Our target was a PPOX class F420-dependent oxidoreductase from Sciscionella, with this sequence: MTESVALPGELRELLATGPLVHLSTVNADGSPQVTVIWIGLDGEELVSGHMTRHRKVRNMERDPRVVLSFTAPRTPGVFLNEYASLRARARVEPSDRAWNLLDDLAKVYMGPDTEFPAPQGPGYIVRYSVERIGGVGPWVAH

The site combined strands, helices and loops, and the design that first covered it was a 76-residue minibinder: QLDALFGRSIEELFSERNMERIEERFSPPLARFFRKYAKSPKARSPEDVLHNLVAVLDIFDFDEDEVLAFLAGRSQ

The predicted pose of the binder on its target:
């Protein structure tokens, strides 16, 4: 049974700006791993691309519980930046479209004239179904 | 938070010397990619730039600590 939630427009707008996302996954021994990733949006799911099956991908294959956290751009004169904290479930898929996703994201995060510098080839796409939206900002439900 | 690189300017991170070091240490395509990024309006702050560099190198499965030390000028 899927428990995903609709993504508010303000969160979609933030995601489109290319925020750097801290991804929390669960190691085999139950301890957390936190890494920085690029994130994309595909309908109501978040997506990330990976060229290899490194530890974060293996963690998500074993235990799909994740948290995705990212900040909004700093506003001059405001003490507290807004941020999102998303509880989600990951689904890892081997994909020959992973490079294409990363190339699309490179244009968002690094500029429209960039091309992702890895050789094209198969990799992994991770899809995130968001179950709860937290943090500080207009995307937090009352 | 990457204390060793905090406060550095984008010009320092993307200096010709650093791009040559990246090319030699890693690859020419990666150095070209970062040179293009340096000219992008998306290269807005040293913090965003540093985290994007870390994110990209992690995708290539490079050791994050080695990359951070390299960018700080303390590589082994």

The binder's third helix laid F33, F34 and Y37 against a target loop running from M110 to P117. Its fourth helix crossed the target's L20, W38 and L102, and formed a salt bridge from binder D58 to target K56. All the structures and binding effects here were computed, and none has been checked by experiment.

We begin with I59N, in the fourth helix, which was predicted to bind better than the start. Isoleucine had rested against the target's L102 and F116. Asparagine kept those neighbours, touched target M51 and hydrogen bonded to its backbone, suggesting that this greasy spot also offered a polar partner. The variant became the incumbent, the best design so far, on which further changes were made.

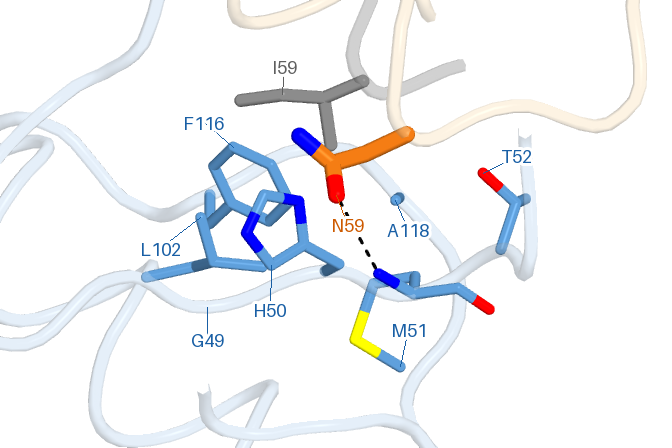
I59N, with the old side chain in gray, the new one in orange, and target residues including M51, L102 and F116 in blue. Each close-up shows one of several predicted models, with close polar atoms joined by dashes; the text follows the consensus of the predictions, so the two can differ.

H51L, in the same helix, left the modelled interaction about as strong as before. Histidine had touched the target's L20, V36 and Y109 and bonded to the backbone of target I37. Leucine retained only L20 and V36. A better match to those nonpolar neighbours may have offset the losses, but the incumbent stayed.

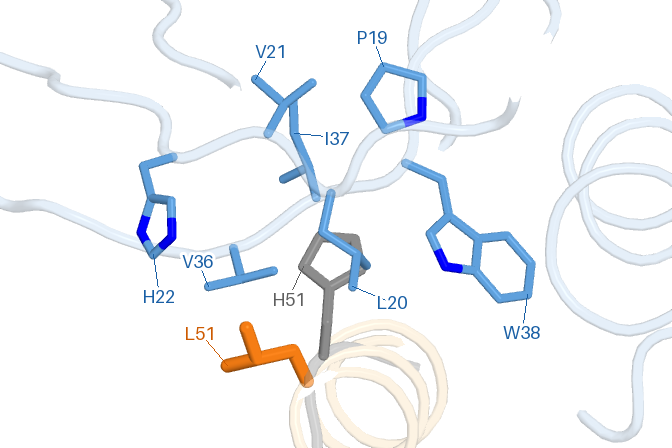
H51L beside the target's L20, V36, I37 and W38.

With L2F, in the first helix, the modelled interaction got stronger. Neither side chain had a lasting contact with the target, although binder F60 now reached target P119. Any effect was presumably indirect, since the contacts at the changed position offered no explanation. The change was kept.

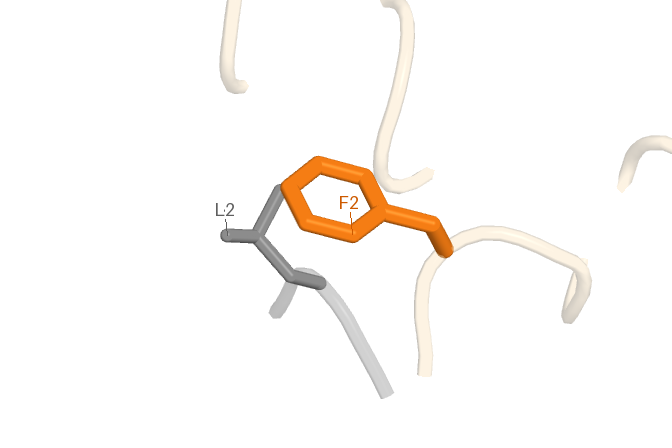
L2F, with no target residue near enough to be drawn.

Next came L30V, in the third helix, which was predicted to bind about equally well. Leucine had reached the target's P117, and the shorter valine fell short of it. That contact apparently mattered little in this setting, and the incumbent kept its leucine.

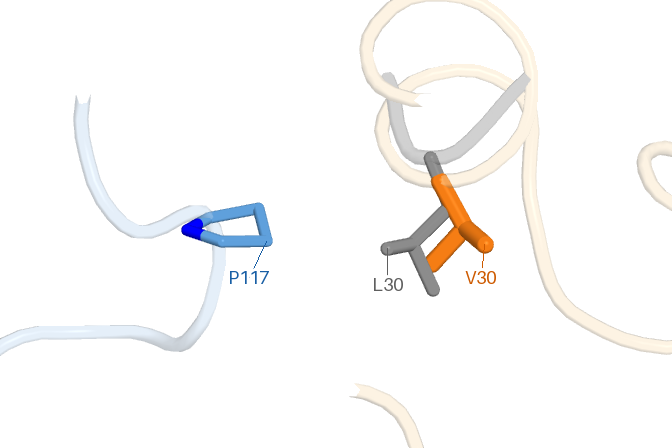
L30V and the target's P117.

E64S, in the fifth helix, was predicted to bind worse and was dropped. Glutamate had lain against target H54 and hydrogen bonded to the backbone of target R55. Serine made no persistent contact, and the bond from binder F60's backbone to H54 also disappeared. Glutamate's reach, its charge or both may have helped secure this edge.

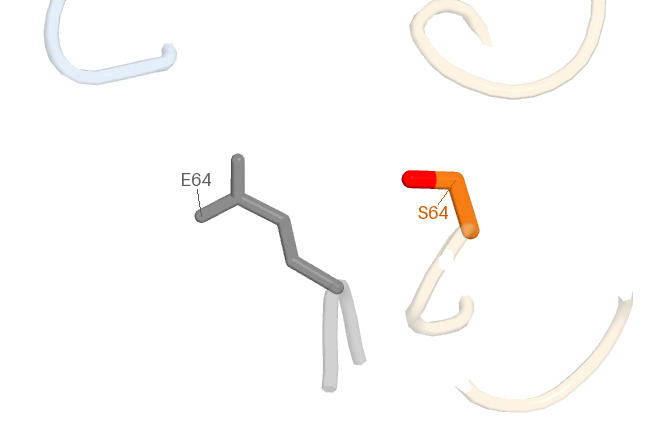
E64S, with the old binder laid onto the new pose and no target residue close enough to show.

S40D, in the loop after the third helix, made the modelled interaction much weaker. Serine had hydrogen bonded to the backbone of target M110, whereas aspartate lost its hold on the target. Binder L30, N52 and V56 lost contacts too. A hydroxyl can donate a hydrogen bond and a charged carboxylate cannot, which plausibly explains the difference. Serine stayed.

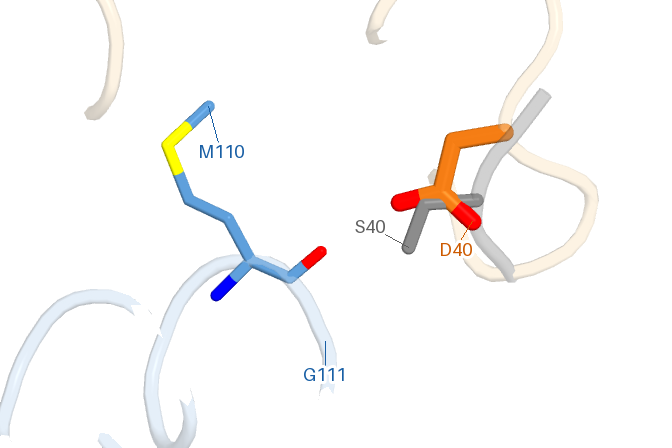
S40D next to the target's M110 and G111.

The next variant paired H51L with F62M, in the loop after the fourth helix, and was predicted to bind better. Leucine touched target L20 and V36, as histidine had. Phenylalanine had only grazed target H54, while methionine bonded to it through its own backbone. Since H51L alone had been neutral, a better seated loop is a tempting explanation, but F62M was never tried alone. Both changes entered the incumbent.

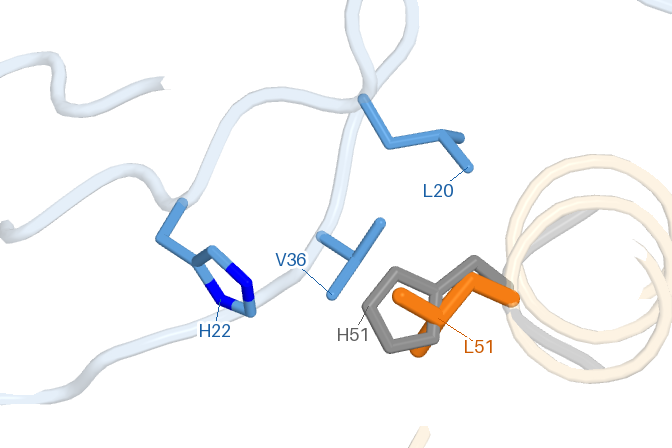
H51L among the target's L20, H22 and V36.

F60N, in that same loop, weakened the modelled interaction and was set aside. Both side chains touched target A118. Asparagine gained a hydrogen bond to the backbone of target P117, but its own backbone no longer bonded to target H54. Perhaps the ring had helped position the loop in a way the new bond could not replace.

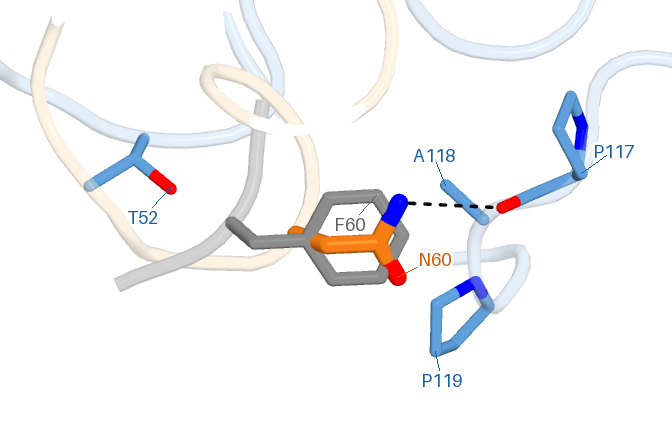
F60N near the target's T52, P117, A118 and P119.

Combining L30V with F60N gave a variant predicted to bind far worse, so neither was adopted. Valine touched target P117, as leucine had, while asparagine again kept target A118 and lost the backbone bond to target H54. The contacts did not explain why the pair fell so much further than F60N alone.

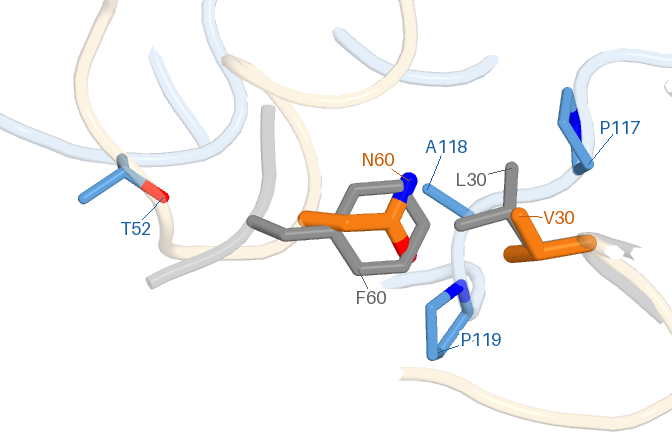
F60N and L30V with the target's T52, P117, A118 and P119.

With E64N, the modelled interaction got weaker. In the incumbent, glutamate now lay against target T35. Asparagine preserved that contact and even added a hydrogen bond to the backbone of target V36. Both serine and asparagine removed a negative charge, so attraction to the nearby target K56 may have mattered. Glutamate remained.

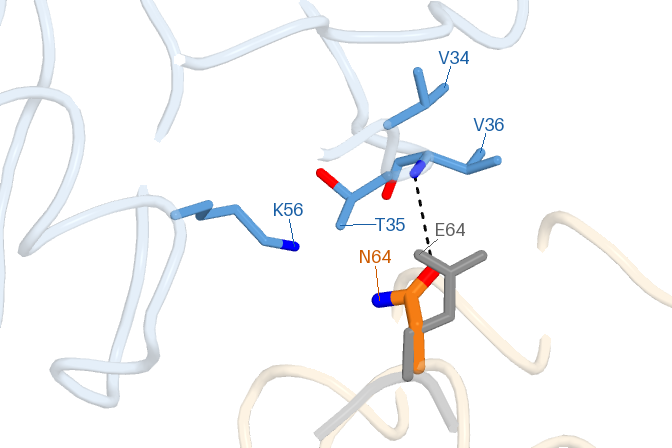
E64N alongside the target's V34, T35, V36 and K56.

R32K, in the third helix, made no appreciable difference to predicted binding and was not retained. It preserved the positive charge, and neither residue steadily engaged the target. Elsewhere, binder E64 gained a salt bridge to target K56, and contacts of binder F33, F34, K36 and V56 shifted. Such rearrangements, then, need not signal a gain or a loss.

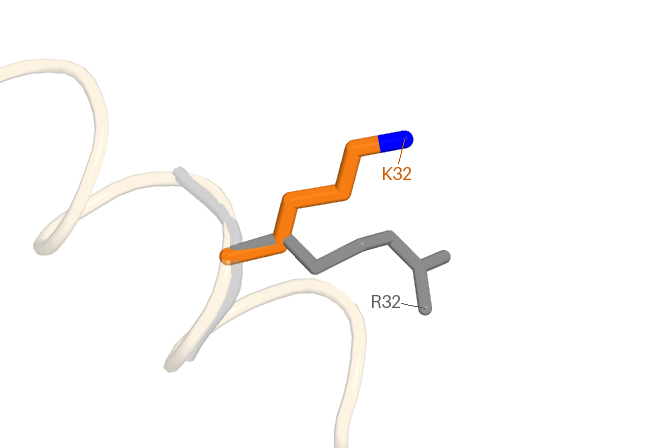
R32K, with no target residue within drawing range.

P29M and L30I, made together in the third helix, were also predicted to bind much like the incumbent. Proline had just brushed target P117, whereas methionine lay against both P117 and A118. Isoleucine kept leucine's contact with P117. Covering more of this target loop brought no evident benefit, and the pair was left behind.

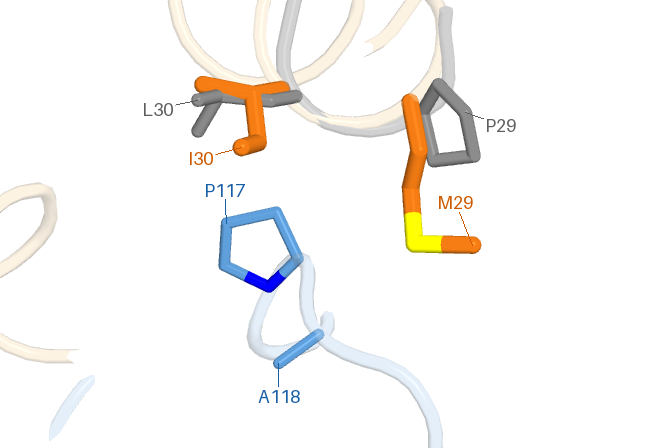
P29M and L30I by the target's P117 and A118.

N52D, in the fourth helix, was predicted to bind far worse and was discarded. Notice that both residues touched target L20 and M110 and hydrogen bonded to target W38. With shape and partners so similar, the likely cause was charge: a carboxylate is costly to withdraw from water and place among nonpolar side chains.

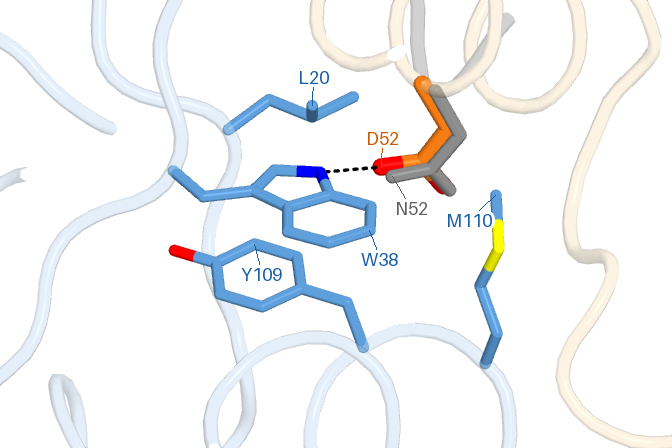
N52D amid the target's L20, W38, Y109 and M110.

After F33H, in the third helix, the modelled interaction was weaker. Phenylalanine had spread across the target's M110, P112, E115 and P117, but histidine met only T114. Binder S40 and K42 also lost their contacts with M110. The smaller, more polar ring seemed a poorer cover for this loop, and phenylalanine stayed.

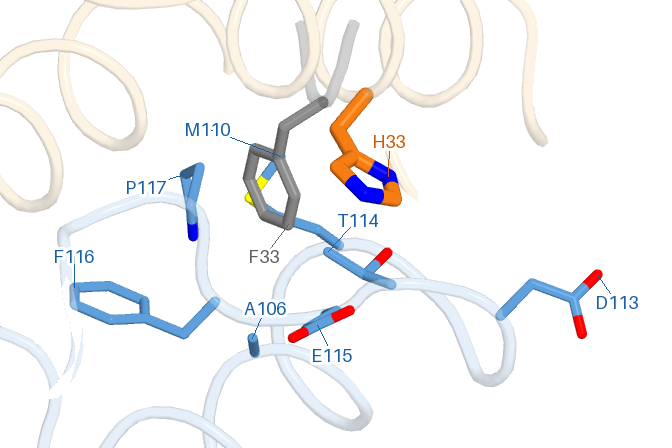
F33H facing target residues including M110, T114, E115 and P117.

N59K made the modelled interaction far weaker. Lysine gave up asparagine's contacts with target M51 and L102, kept F116, and bonded to the backbone of target G49 instead. It also brought a positive charge close to target K56. Repulsion and excess length probably both counted against it, and the incumbent stood.

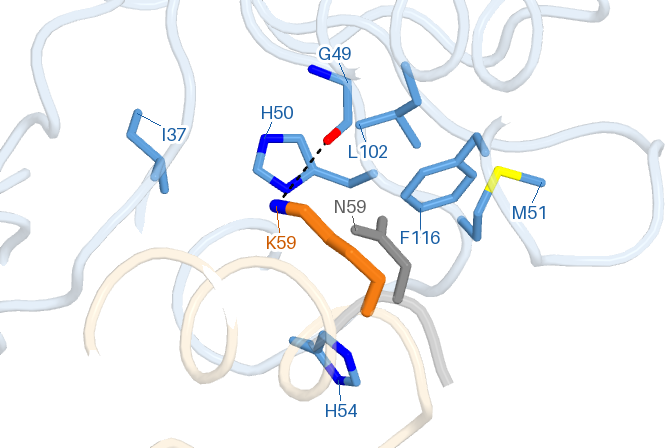
N59K with the target's G49, M51, L102 and F116.

L30V was then tried alone on the current incumbent, and was predicted to bind better. Valine maintained leucine's contact with target P117, which binder V56 now reached as well. That extra contact had also appeared in losing variants, so it was hardly a full explanation. A change that had been neutral earlier, and part of a losing pair, apparently depended on its surroundings. This time it was carried forward.

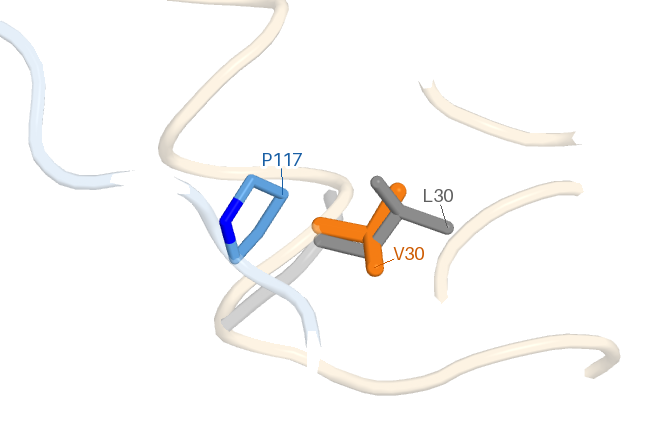
L30V beside the target's P117.

L50A, in the fourth helix, was predicted to bind worse and was not kept. Neither residue had a sustained contact with the target, so the interface gave no direct explanation. Leucine may have supported the binder's own fold in a way the much smaller alanine could not.

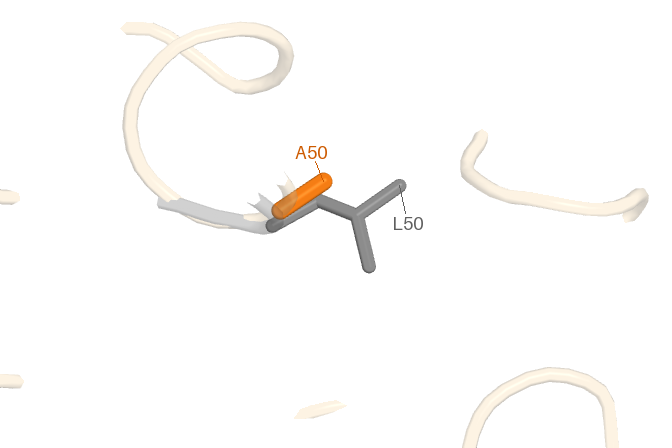
L50A, with no target residue close enough to appear.

The best design overall carried L2F, L30V, H51L, I59N and F62M. Its interface was modelled with confidence, and it was predicted to bind far better than the start. This was its sequence: QFDALFGRSIEELFSERNMERIEERFSPPVARFFRKYAKSPKARSPEDVLLNLVAVLDNFDMDEDEVLAFLAGRSQ

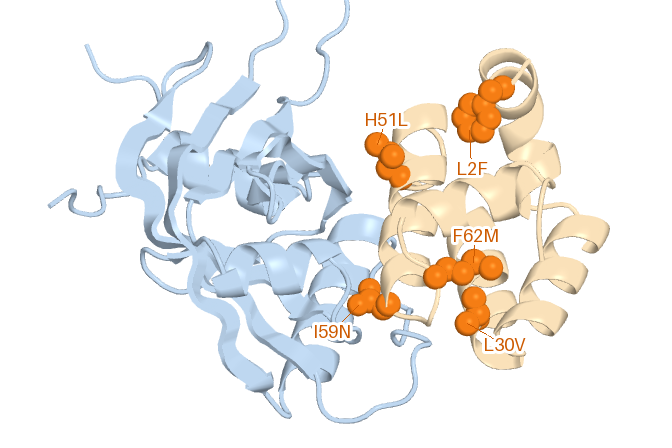
The whole final complex, with the target in pale blue, the binder in pale orange, and side chains that differ from the start as orange spheres.

So what did this target want from a binder? The predictions favored a nonpolar cover for the target's M110 to P117 loop, supplied by aromatic F33, F34 and Y37 together with V56. Valine at binder position 30 and the pairing of L51 with M62 were favored too, though their value may depend on the surrounding sequence.

Within and beside that cover, the predictions favored small, neutral hydrogen bonding residues: binder S40 for the backbone of target M110, binder N52 for target W38, and binder N59 for the backbone of target M51. Toward the edge, they preferred phenylalanine at binder position 60 and glutamate at 64. Away from the interface, they preferred the bulk of binder F2 and L50.

What they argued against was a negative charge at binder position 40 or 52, a positive one at 59, a more polar replacement for the ring at 33 or 60, and a short, neutral side chain at 64. An added contact was no guarantee of better predicted binding, because the side chain making it also had to suit its surroundings.